Student: The target is the nitrogenase-stabilizing/protective protein NifW from Xanthobacter: MSVVDKLKSLHSAEEFFELLQVEYQPEVLQVLRLHILRRMGQYLVSAEFEGMSEDEIFTAAQSMLSQAYEDFIKSNPMAERVFKVLKEHDPSRPAAPGPKPSFVSLTTLKTGS

The starting antibody Fv has heavy (HC) and light (LC) chains, each numbered sequentially: VH: QVQLQESGPGLVKPSETLSLTCTVSGFLDKNDNWHWVRQAPGKGLEWLGVIINGIIRDYNTPFTSRLTISVDTSKNQFSLKLSSVTAADTAVYYCAREPDVAFDHWGQGTLVTVSS VL: EIVLTQSPDFQSVTPKEKVTITCRASQSVLYLLHWYQQKPDQSPKLLIKHATESVSGIPSRFSGSGSGTDFTLTINSLEAEDAATYYCQQSLYSPITFGQGTKLEIK

Predicted complex (target, then binder):
Amino acid sequence: MSVVDKLKSLHSAEEFFELLQVEYQPEVLQVLRLHILRRMGQYLVSAEFEGMSEDEIFTAAQSMLSQAYEDFIKSNPMAERVFKVLKEHDPSRPAAPGPKPSFVSLTTLKTGS
Amino acid sequence: QVQLQESGPGLVKPSETLSLTCTVSGFLDKNDNWHWVRQAPGKGLEWLGVIINGIIRDYNTPFTSRLTISVDTSKNQFSLKLSSVTAADTAVYYCAREPDVAFDHWGQGTLVTVSS
Amino acid sequence: EIVLTQSPDFQSVTPKEKVTITCRASQSVLYLLHWYQQKPDQSPKLLIKHATESVSGIPSRFSGSGSGTDFTLTINSLEAEDAATYYCQQSLYSPITFGQGTKLEIK
């Protein structure tokens, strides 16, 4: 069963972190679950895995989840960070959380195809 | 304008699987999140789960063993399967779009009755 | 999970009055609190998002306030078509939860 197929079969955030072997604080995940998963989903939608081995796909997915998690734990209290990120998506301001993978190395190198 | 429409059998026997489809007008945008919510007759709203960006699923705890949400982007549809139903699963079932954190569009709802 | 408690459960109101509905969360949901209107035999409709933000196509008589645990939906100068059930909903925590609803009827 491929890494991509395994990811599509998951039903909870904890399963994502455990499958991809990304460390997390349970209390952070409890608060930020939907927001972290939304960010990860944006990375996965833009990802291109063609030509990659299963190990390379695993590493790329692991990096995506780690970055999605890190986007929300840096700074002052987690509550205020979540609020600031969501305020940037306010419809009264042009909000495009342009899904730019913070790790561009693997996916960008394949744009020559 | 995005429009959502639920479809599926209105009557399901106990212990069987409830199966519903939500058809999205235009296209099912993978940048959005797609939810199922239900409302028992005369009761409030209960969130069932979400498919996030067409890939990631998160289910309400009581439903994790019985619920499956799936998507077919080629048909602009996402679906709900709820196994082992009882009379407690009788409700109006809604699908909803969530572009950020609020549900900005809802289907019209479909009543599913669980009865022998 | 987060319990949202609305007050009142029911209110009979006169047109042109100001109506206030409250929603109290069992713990802070920051500004991730949204308001929906549900008319009889209809699906919910989004009125206010992020506690205070207006939604395109919603009459300006609807406004929201509050943050953290205490939130208020205000209808300035109620109109007859505003007779409905109103729900608050939080989206900070999974599972997503709704208040029990507040039913408004016209006198």
């Amino acid at each position: 069963m491929s890494v991509v197929d395994k990811l599509k079969s998951l039903h909870s955030a904890e399963e994502f972190f455990e499958l991809l072997q990304v460390e997390y604080q349970p209390e952070v995940l409890q608060v930020l679950r939907l927001h972290i998963l939304r960010r990860m989903g944006q990375y996965l939608v833009s990802a291109e895995f063609e030509g990659m081995s299963e190990d390379e796909i695993f590493t790329a997915a692991q990096s995506m989840l780690s970055q999605a998690y890190e986007d929300f734990i840096k700074s002052n209290p987690m509550a205020e960070r979540v609020f600031k990120v969501l305020k940037e998506h306010d419809p009264s301001r042009p909000a495009a959380p342009g899904p730019k993978p913070s790790f561009v190395s693997l996916t960008t190198l394949k744009t020559g195809s | 304008q995005v429009q959502l429409q639920e479809s599926g059998p209105g009557l399901v026997k106990p212990s069987e699987t409830l199966s519903l489809t939500c058809t999205v007008s235009g296209f099912l945008d993978k940048n959005d999140n797609w939810h199922w919510v239900r409302q028992a007759p005369g009761k409030g709203l209960e969130w069932l789960g979400v498919i996030i960006n067409g890939i990631i699923r998160d289910y309400n705890t009581p439903f994790t063993s019985r619920l499956t949400i799936s998507v077919d982007t080629s048909k602009n549809q996402f679906s709900l399967k709820l196994s082992s139903v009882t009379a407690a699963d009788t409700a109006v079932y809604y699908c909803a779009r969530e572009p950020d954190v609020a549900f900005d569009h809802w289907g019209q709802g479909t009543l599913v009755t669980v009865s022998s | 999970e987060i319990v949202l408690t609305q007050s009142p459960d029911f209110q009979s109101v006169t047109p042109k009055e100001k109506v206030t509905i409250t929603c109290r969360a069992s713990q802070s949901v920051l500004y991730l609190l949204h308001w929906y209107q549900q008319k009889p035999d209809q699906s919910p409709k989004l009125l206010i998002k992020h506690a205070t933000e207006s939604v395109s196509g919603i009459p300006s008589r609807f406004s929201g306030s509050g943050s953290g645990t205490d939130f208020t939906l205000t209808i300035n100068s109620l109109e007859a078509e505003d007779a409905a059930t109103y729900y608050c909903q939080q989206s900070l925590y999974s599972p997503i939860t709704f208040g029990q609803g507040t039913k408004l009827e016209i006198k």

Tutor: All structures and outcomes here are computed predictions, untested by experiment.

Student: What is the verdict on HC P99D?

Tutor: Predicted to be neutral, so the starting design remains the parent. In CDR-H3, the backbones of HC Pro99 and Asp100 hydrogen-bond to target Arg38. With the swap, the pose shifts, both bonds go, and HC Asp99 finds no stable partner. Those bonds appear dispensable.

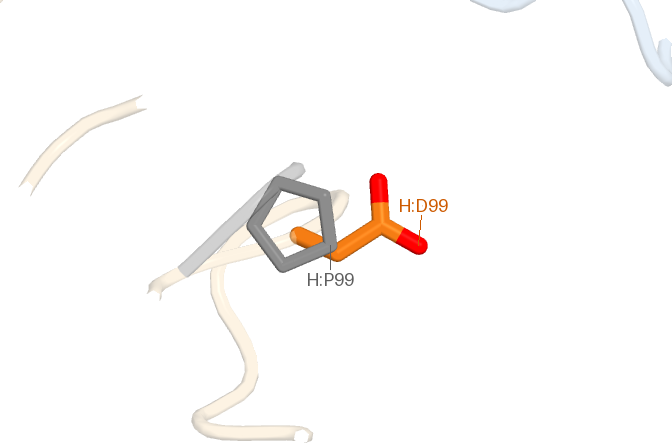
HC P99D, with the old side chain gray and the new one orange; target residues, blue in close-ups, are too distant to appear here. The close-ups each come from a single predicted structure, whose polar contacts are dashed; the text follows the consensus of the predictions, so the two can differ.

Student: What does LC L92F do to the interaction?

Tutor: It is predicted to tighten it, and this variant becomes the parent. In CDR-L3, LC Leu92 rests against target Val31. Phenylalanine instead meets target His35 and Met78, and its backbone hydrogen-bonds to His35. The broad ring may suit that patch, outweighing the loss of both CDR-H3 backbone bonds to target Arg38 as the pose moves.

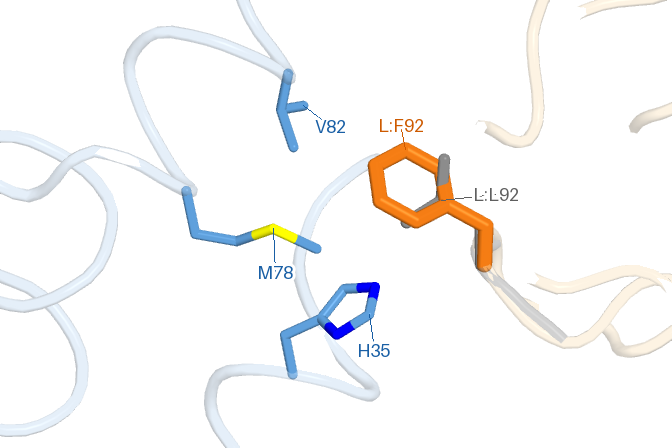
LC L92F beside target His35, Met78 and Val82.

Student: True or false: a variant with HC K30R, HC R57K and LC Y31D binds about as well as the parent?

Tutor: False; it is predicted to bind better, and all three swaps carry forward. In CDR-H1, HC Arg30 settles against target Val45, which lysine only grazed. In CDR-H2, HC Lys57 keeps arginine's contact with target His11 but lacks its hydrogen bond to the target's Lys8 backbone. LC position 31, in CDR-L1, has no lasting contact either way. No single swap can be credited.

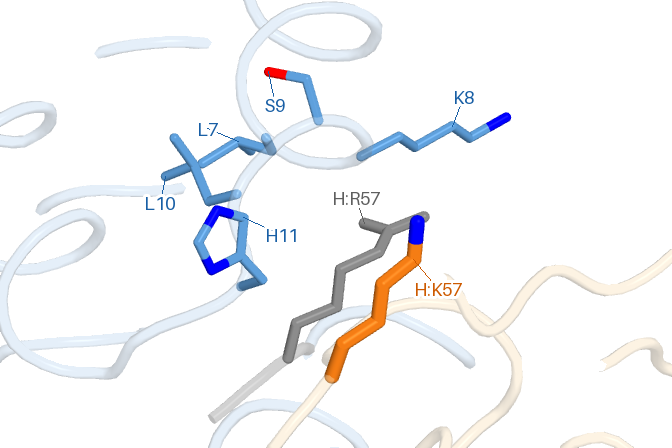
HC R57K beside the target stretch from Leu7 to His11.

Student: Should HC I56S be avoided?

Tutor: Yes, predicted binding drops sharply, so the parent stays. HC Ile56, in CDR-H2, nestles among target Phe16, Leu37, Met40 and Leu44. The serine variant has no reliable pose to inspect, but a small polar side chain probably leaves this hydrophobic pocket poorly filled.

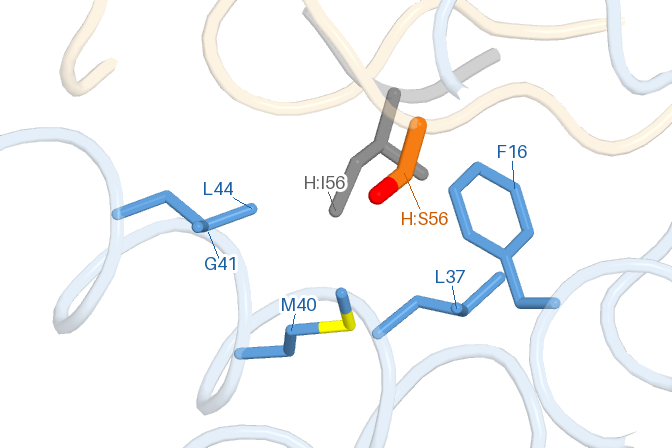
HC I56S with target Phe16, Leu37, Met40 and Leu44.

Student: Your verdict on HC I55W with LC L30I and LC I96V?

Tutor: Detrimental in the predictions, and none is kept. In CDR-H2, HC Trp55 adds target Val4, Leu7 and Lys8 to isoleucine's contact with Leu44. LC position 30, in CDR-L1, goes from brushing target Met78 to lying against Arg81, and LC Phe92 gains target Val82. However, the shorter LC Val96, in CDR-L3, nearly loses target Leu34, and HC Arg30 leaves target Val45. Extra contacts need not mean a better fit, though the responsible swap is unclear.

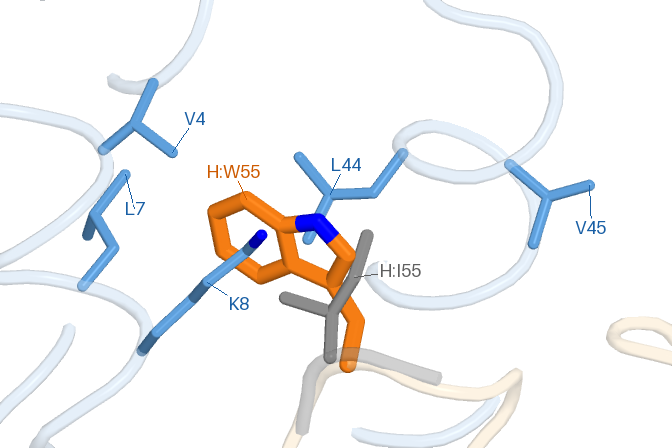
HC I55W with target Val4, Leu7, Lys8 and Leu44.

Student: Say what HC N31I does to the interaction.

Tutor: It loosens the modelled interaction, so the parent stands. This CDR-H1 position only skims target Val45, whether asparagine or isoleucine. The pose moves, but the contacts don't explain the decline.

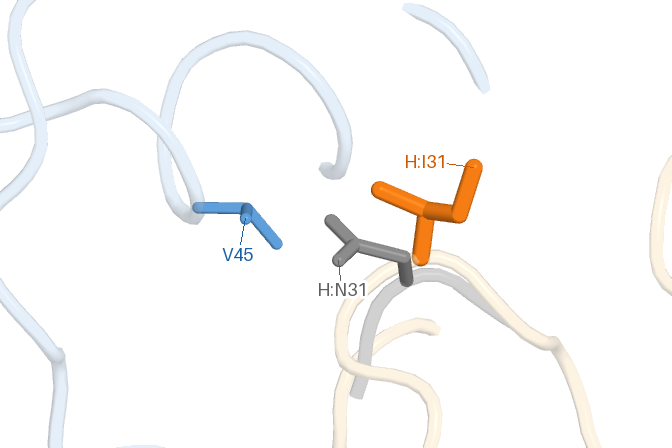
HC N31I near target Val45.

Student: Claim: a variant with HC R30F, I55M and D100T binds about like the parent. True or false?

Tutor: False; it is expected to bind worse and is dropped. HC position 30 trades target Val45 for Thr107, and HC position 55 trades target Leu44 for Leu7, Lys8 and Leu106. HC position 100 still hardly reaches target Arg38. HC Asp58 gains a salt bridge to target Arg33 but leaves Leu37, and HC Asn53 loses its hydrogen bond to the target's Gln42 backbone. Disturbing CDR-H2's seating may be the cost.

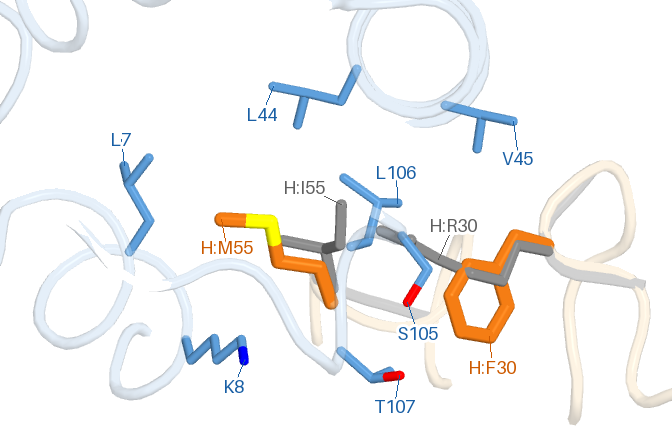
HC I55M and R30F with target Leu7, Lys8, Leu44, Val45, Leu106 and Thr107.

Student: Should I avoid HC D58E?

Tutor: No, it boosts predicted binding and gives the new parent. In CDR-H2, HC Asp58 lies against target Leu37. Glutamate keeps that contact and adds a salt bridge to target Arg33, plausibly because its extra methylene carries the charge farther. The shifted pose also pairs HC Asp32 with target Lys110.

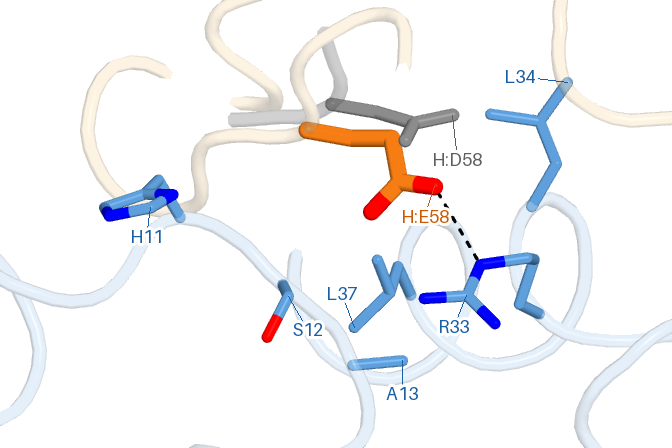
HC D58E with target Arg33, Leu34 and Leu37.

Student: What is the verdict on HC R30A, N31D and D100Y together?

Tutor: Predicted to be detrimental, leaving the parent unchanged. HC Ala30 still meets target Val45. But HC position 31 loses its backbone hydrogen bond to target Lys110, HC position 100 loses its faint touch there, and the HC Asp32 salt bridge breaks. This variant alone cannot tell us which swap hurts.

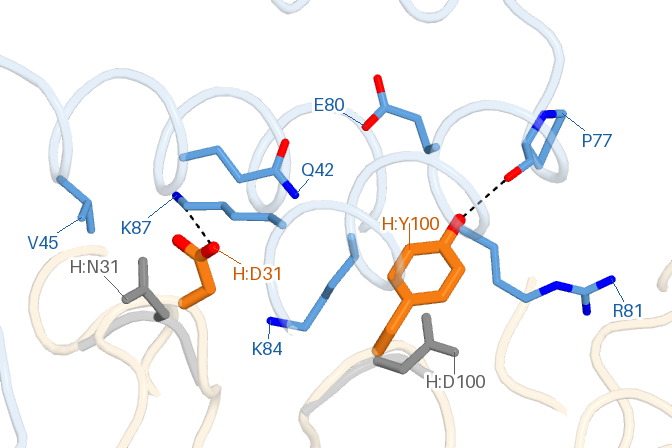
HC D100Y and N31D with target Gln42, Val45, Glu80, Arg81 and Lys84.

Student: What does HC R30A do by itself?

Tutor: Nothing notable; the predicted interaction holds, and the parent keeps arginine. Alanine contacts target Val45 just as arginine does. The bridge from HC Asp32 to target Lys110 disappears here too, so it seems to matter little. The previous decline therefore probably involves HC N31D, HC D100Y or the combination.

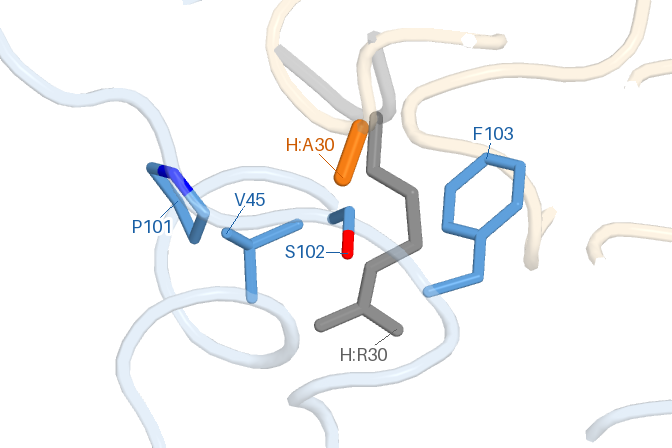
HC R30A with target Val45, Pro101, Ser102 and Phe103.

Student: True or false: the LC F92Y variant and the parent bind about equally?

Tutor: False; modelled binding is worse, so phenylalanine stays. Tyrosine preserves the packing and backbone hydrogen bond with target His35 but loses target Val82, and the HC Asp32 bridge goes as well. The added hydroxyl may fit poorly beside that nonpolar side chain.

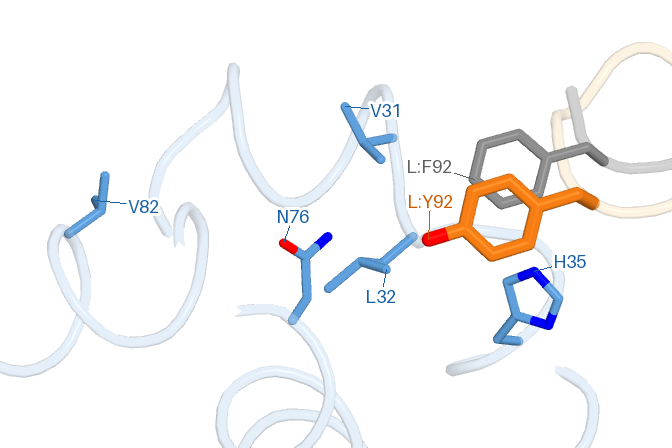
LC F92Y with target Val31, His35 and Val82.

Student: Should the combination of HC N31Q, LC Y93P and LC I96L be avoided?

Tutor: Yes, computed binding falls, and the parent is retained. In CDR-L3, LC Pro93 keeps little of tyrosine's contact with target Val31, and LC Phe92 stops packing against target His35, although LC Leu96 still meets target Leu34. HC positions 31 and 32 lose target Lys110, while HC Glu58 gains a hydrogen bond to the target's Ala13 backbone. Proline may distort the loop, but its effect isn't isolated.

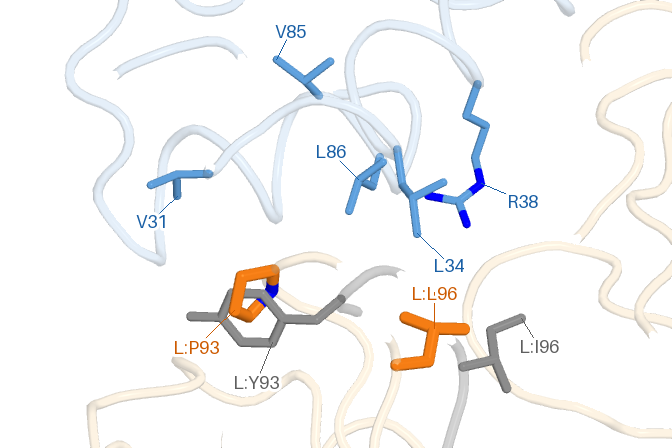
LC Y93P and I96L with target Val31, Leu34 and Arg38.

Student: And the verdict on LC F92L?

Tutor: Detrimental, by prediction, so it is not adopted. Leucine touches target Met78 but gives up the ring's contacts with target His35 and Val82, along with the backbone hydrogen bond. Again HC Glu58 gains target Ala13 and HC Asp32 loses its bridge. This reversal supports a preference for phenylalanine here.

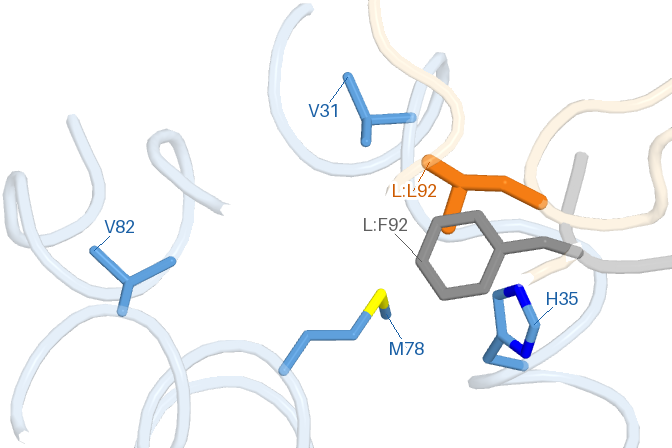
LC F92L with target Val31, His35, Met78 and Val82.

Student: Tell me what HC I56L does to the interaction.

Tutor: It greatly tightens the predicted interaction, making this variant the parent. Leucine keeps isoleucine's contacts with target Phe16, Leu37, Met40 and Leu44, and also reaches Leu7. As the pose adjusts, HC Ile55 gains target Lys8 and HC Ile52 loses target Arg38. Leucine is the same size as isoleucine but branches farther from the backbone, so the gain probably comes from shape.

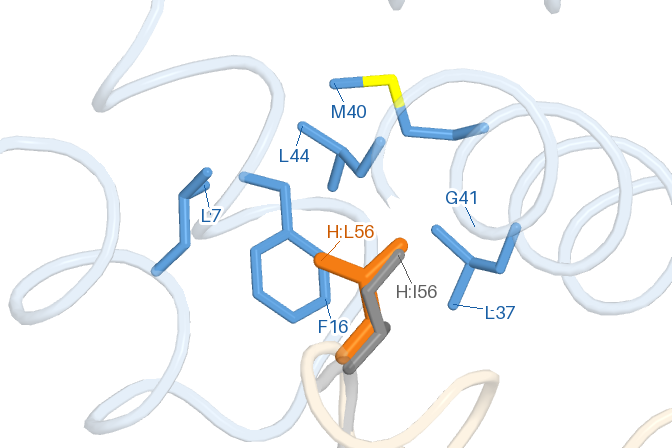
HC I56L among target Leu7, Phe16, Leu37, Met40 and Leu44.

Student: Claim: the HC N31R variant binds about as well as the parent. True or false?

Tutor: True, they are predicted to bind about equally, and asparagine stays. Both side chains merely brush target Val45, so the added charge appears to find no useful partner.

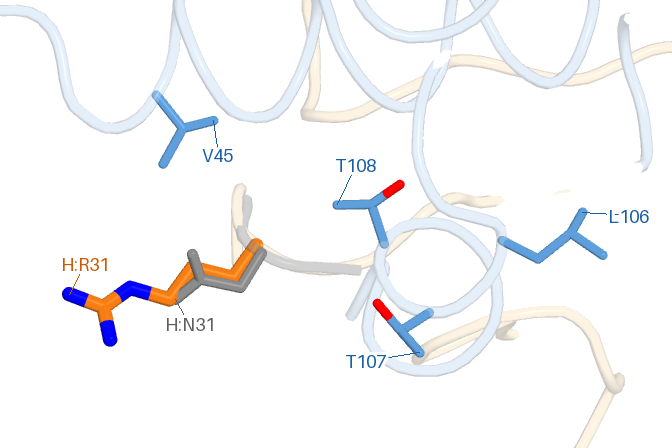
HC N31R with target Val45, Leu106, Thr107 and Thr108.

Student: Should I avoid combining HC G54R, HC K57Y and LC S94V?

Tutor: Yes, expected binding falls steeply, and the parent stands. In CDR-H2, HC Gly54 grazes target Lys8, whereas arginine makes no lasting contact. HC Tyr57 lies against target Lys8 and His11 but loses the hydrogen bond to the Lys8 backbone that HC Lys57 makes in this parent. In CDR-L3, LC Val94 meets target Arg33 and Leu34, as serine does. The lost bond or the loss of glycine's flexibility could matter, but the swaps aren't separated.

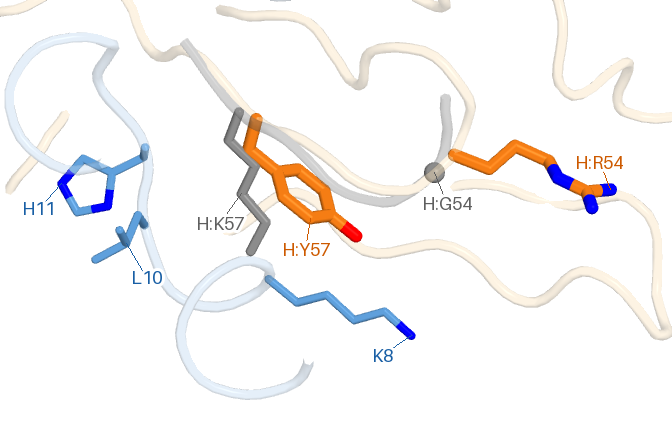
HC K57Y and G54R with target Lys8, Leu10 and His11.

Student: What is the verdict on HC E58D?

Tutor: Predicted to be detrimental, so glutamate remains. Aspartate rests against target Leu37 but loses the salt bridge to target Arg33. With the charge unchanged, reach is the likely difference.

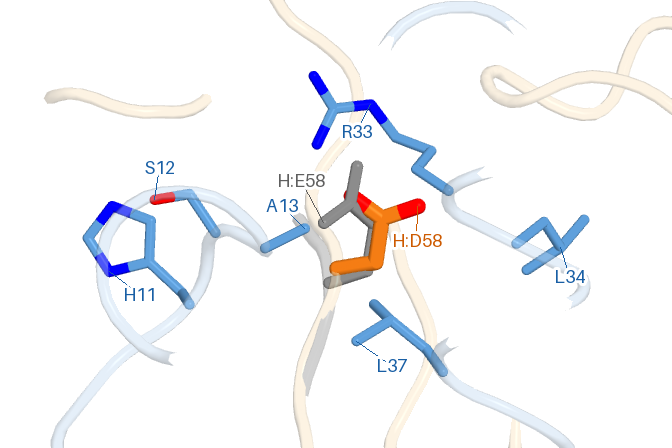
HC E58D with target Arg33, Leu34 and Leu37.

Student: Which design is best overall?

Tutor: The one carrying HC K30R, I56L, R57K and D58E with LC Y31D and L92F. It has a confidently modelled interface and is predicted to bind far better than the start: VH: QVQLQESGPGLVKPSETLSLTCTVSGFLDRNDNWHWVRQAPGKGLEWLGVIINGILKEYNTPFTSRLTISVDTSKNQFSLKLSSVTAADTAVYYCAREPDVAFDHWGQGTLVTVSS VL: EIVLTQSPDFQSVTPKEKVTITCRASQSVLDLLHWYQQKPDQSPKLLIKHATESVSGIPSRFSGSGSGTDFTLTINSLEAEDAATYYCQQSFYSPITFGQGTKLEIK

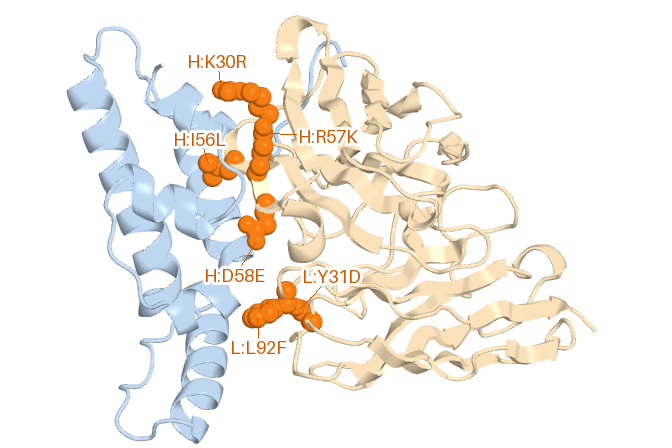
The final complex, with the target pale blue, the binder pale orange and side chains that differ from the start as orange spheres.

Student: What does NifW want from a binder?

Tutor: The predictions favor an interface built on CDR-H2 and CDR-L3. HC position 56 does best with leucine in the hydrophobic pocket of target Leu7, Phe16, Leu37, Met40 and Leu44. HC position 58 prefers glutamate, an acid long enough to reach target Arg33. LC position 92 prefers phenylalanine against target His35 and Val82.

Around these, HC Asn53, Lys57 and Tyr59 hydrogen-bond to the target backbone, HC Glu98 pairs with target Arg38, and LC Tyr93 and Ile96 cover target Val31 and Leu34, though their individual worth is not established. At the edge, HC position 30 tolerates alanine, and HC position 31 tolerates arginine but fares worse with isoleucine.

Above all, the predictions argue against serine at HC position 56. They also disfavor aspartate at HC position 58 and leucine or tyrosine at LC position 92. Bulkier residues at HC positions 54 and 55, tyrosine at HC position 57 and proline at LC position 93 deserve caution, although each is seen only in combinations that fare worse.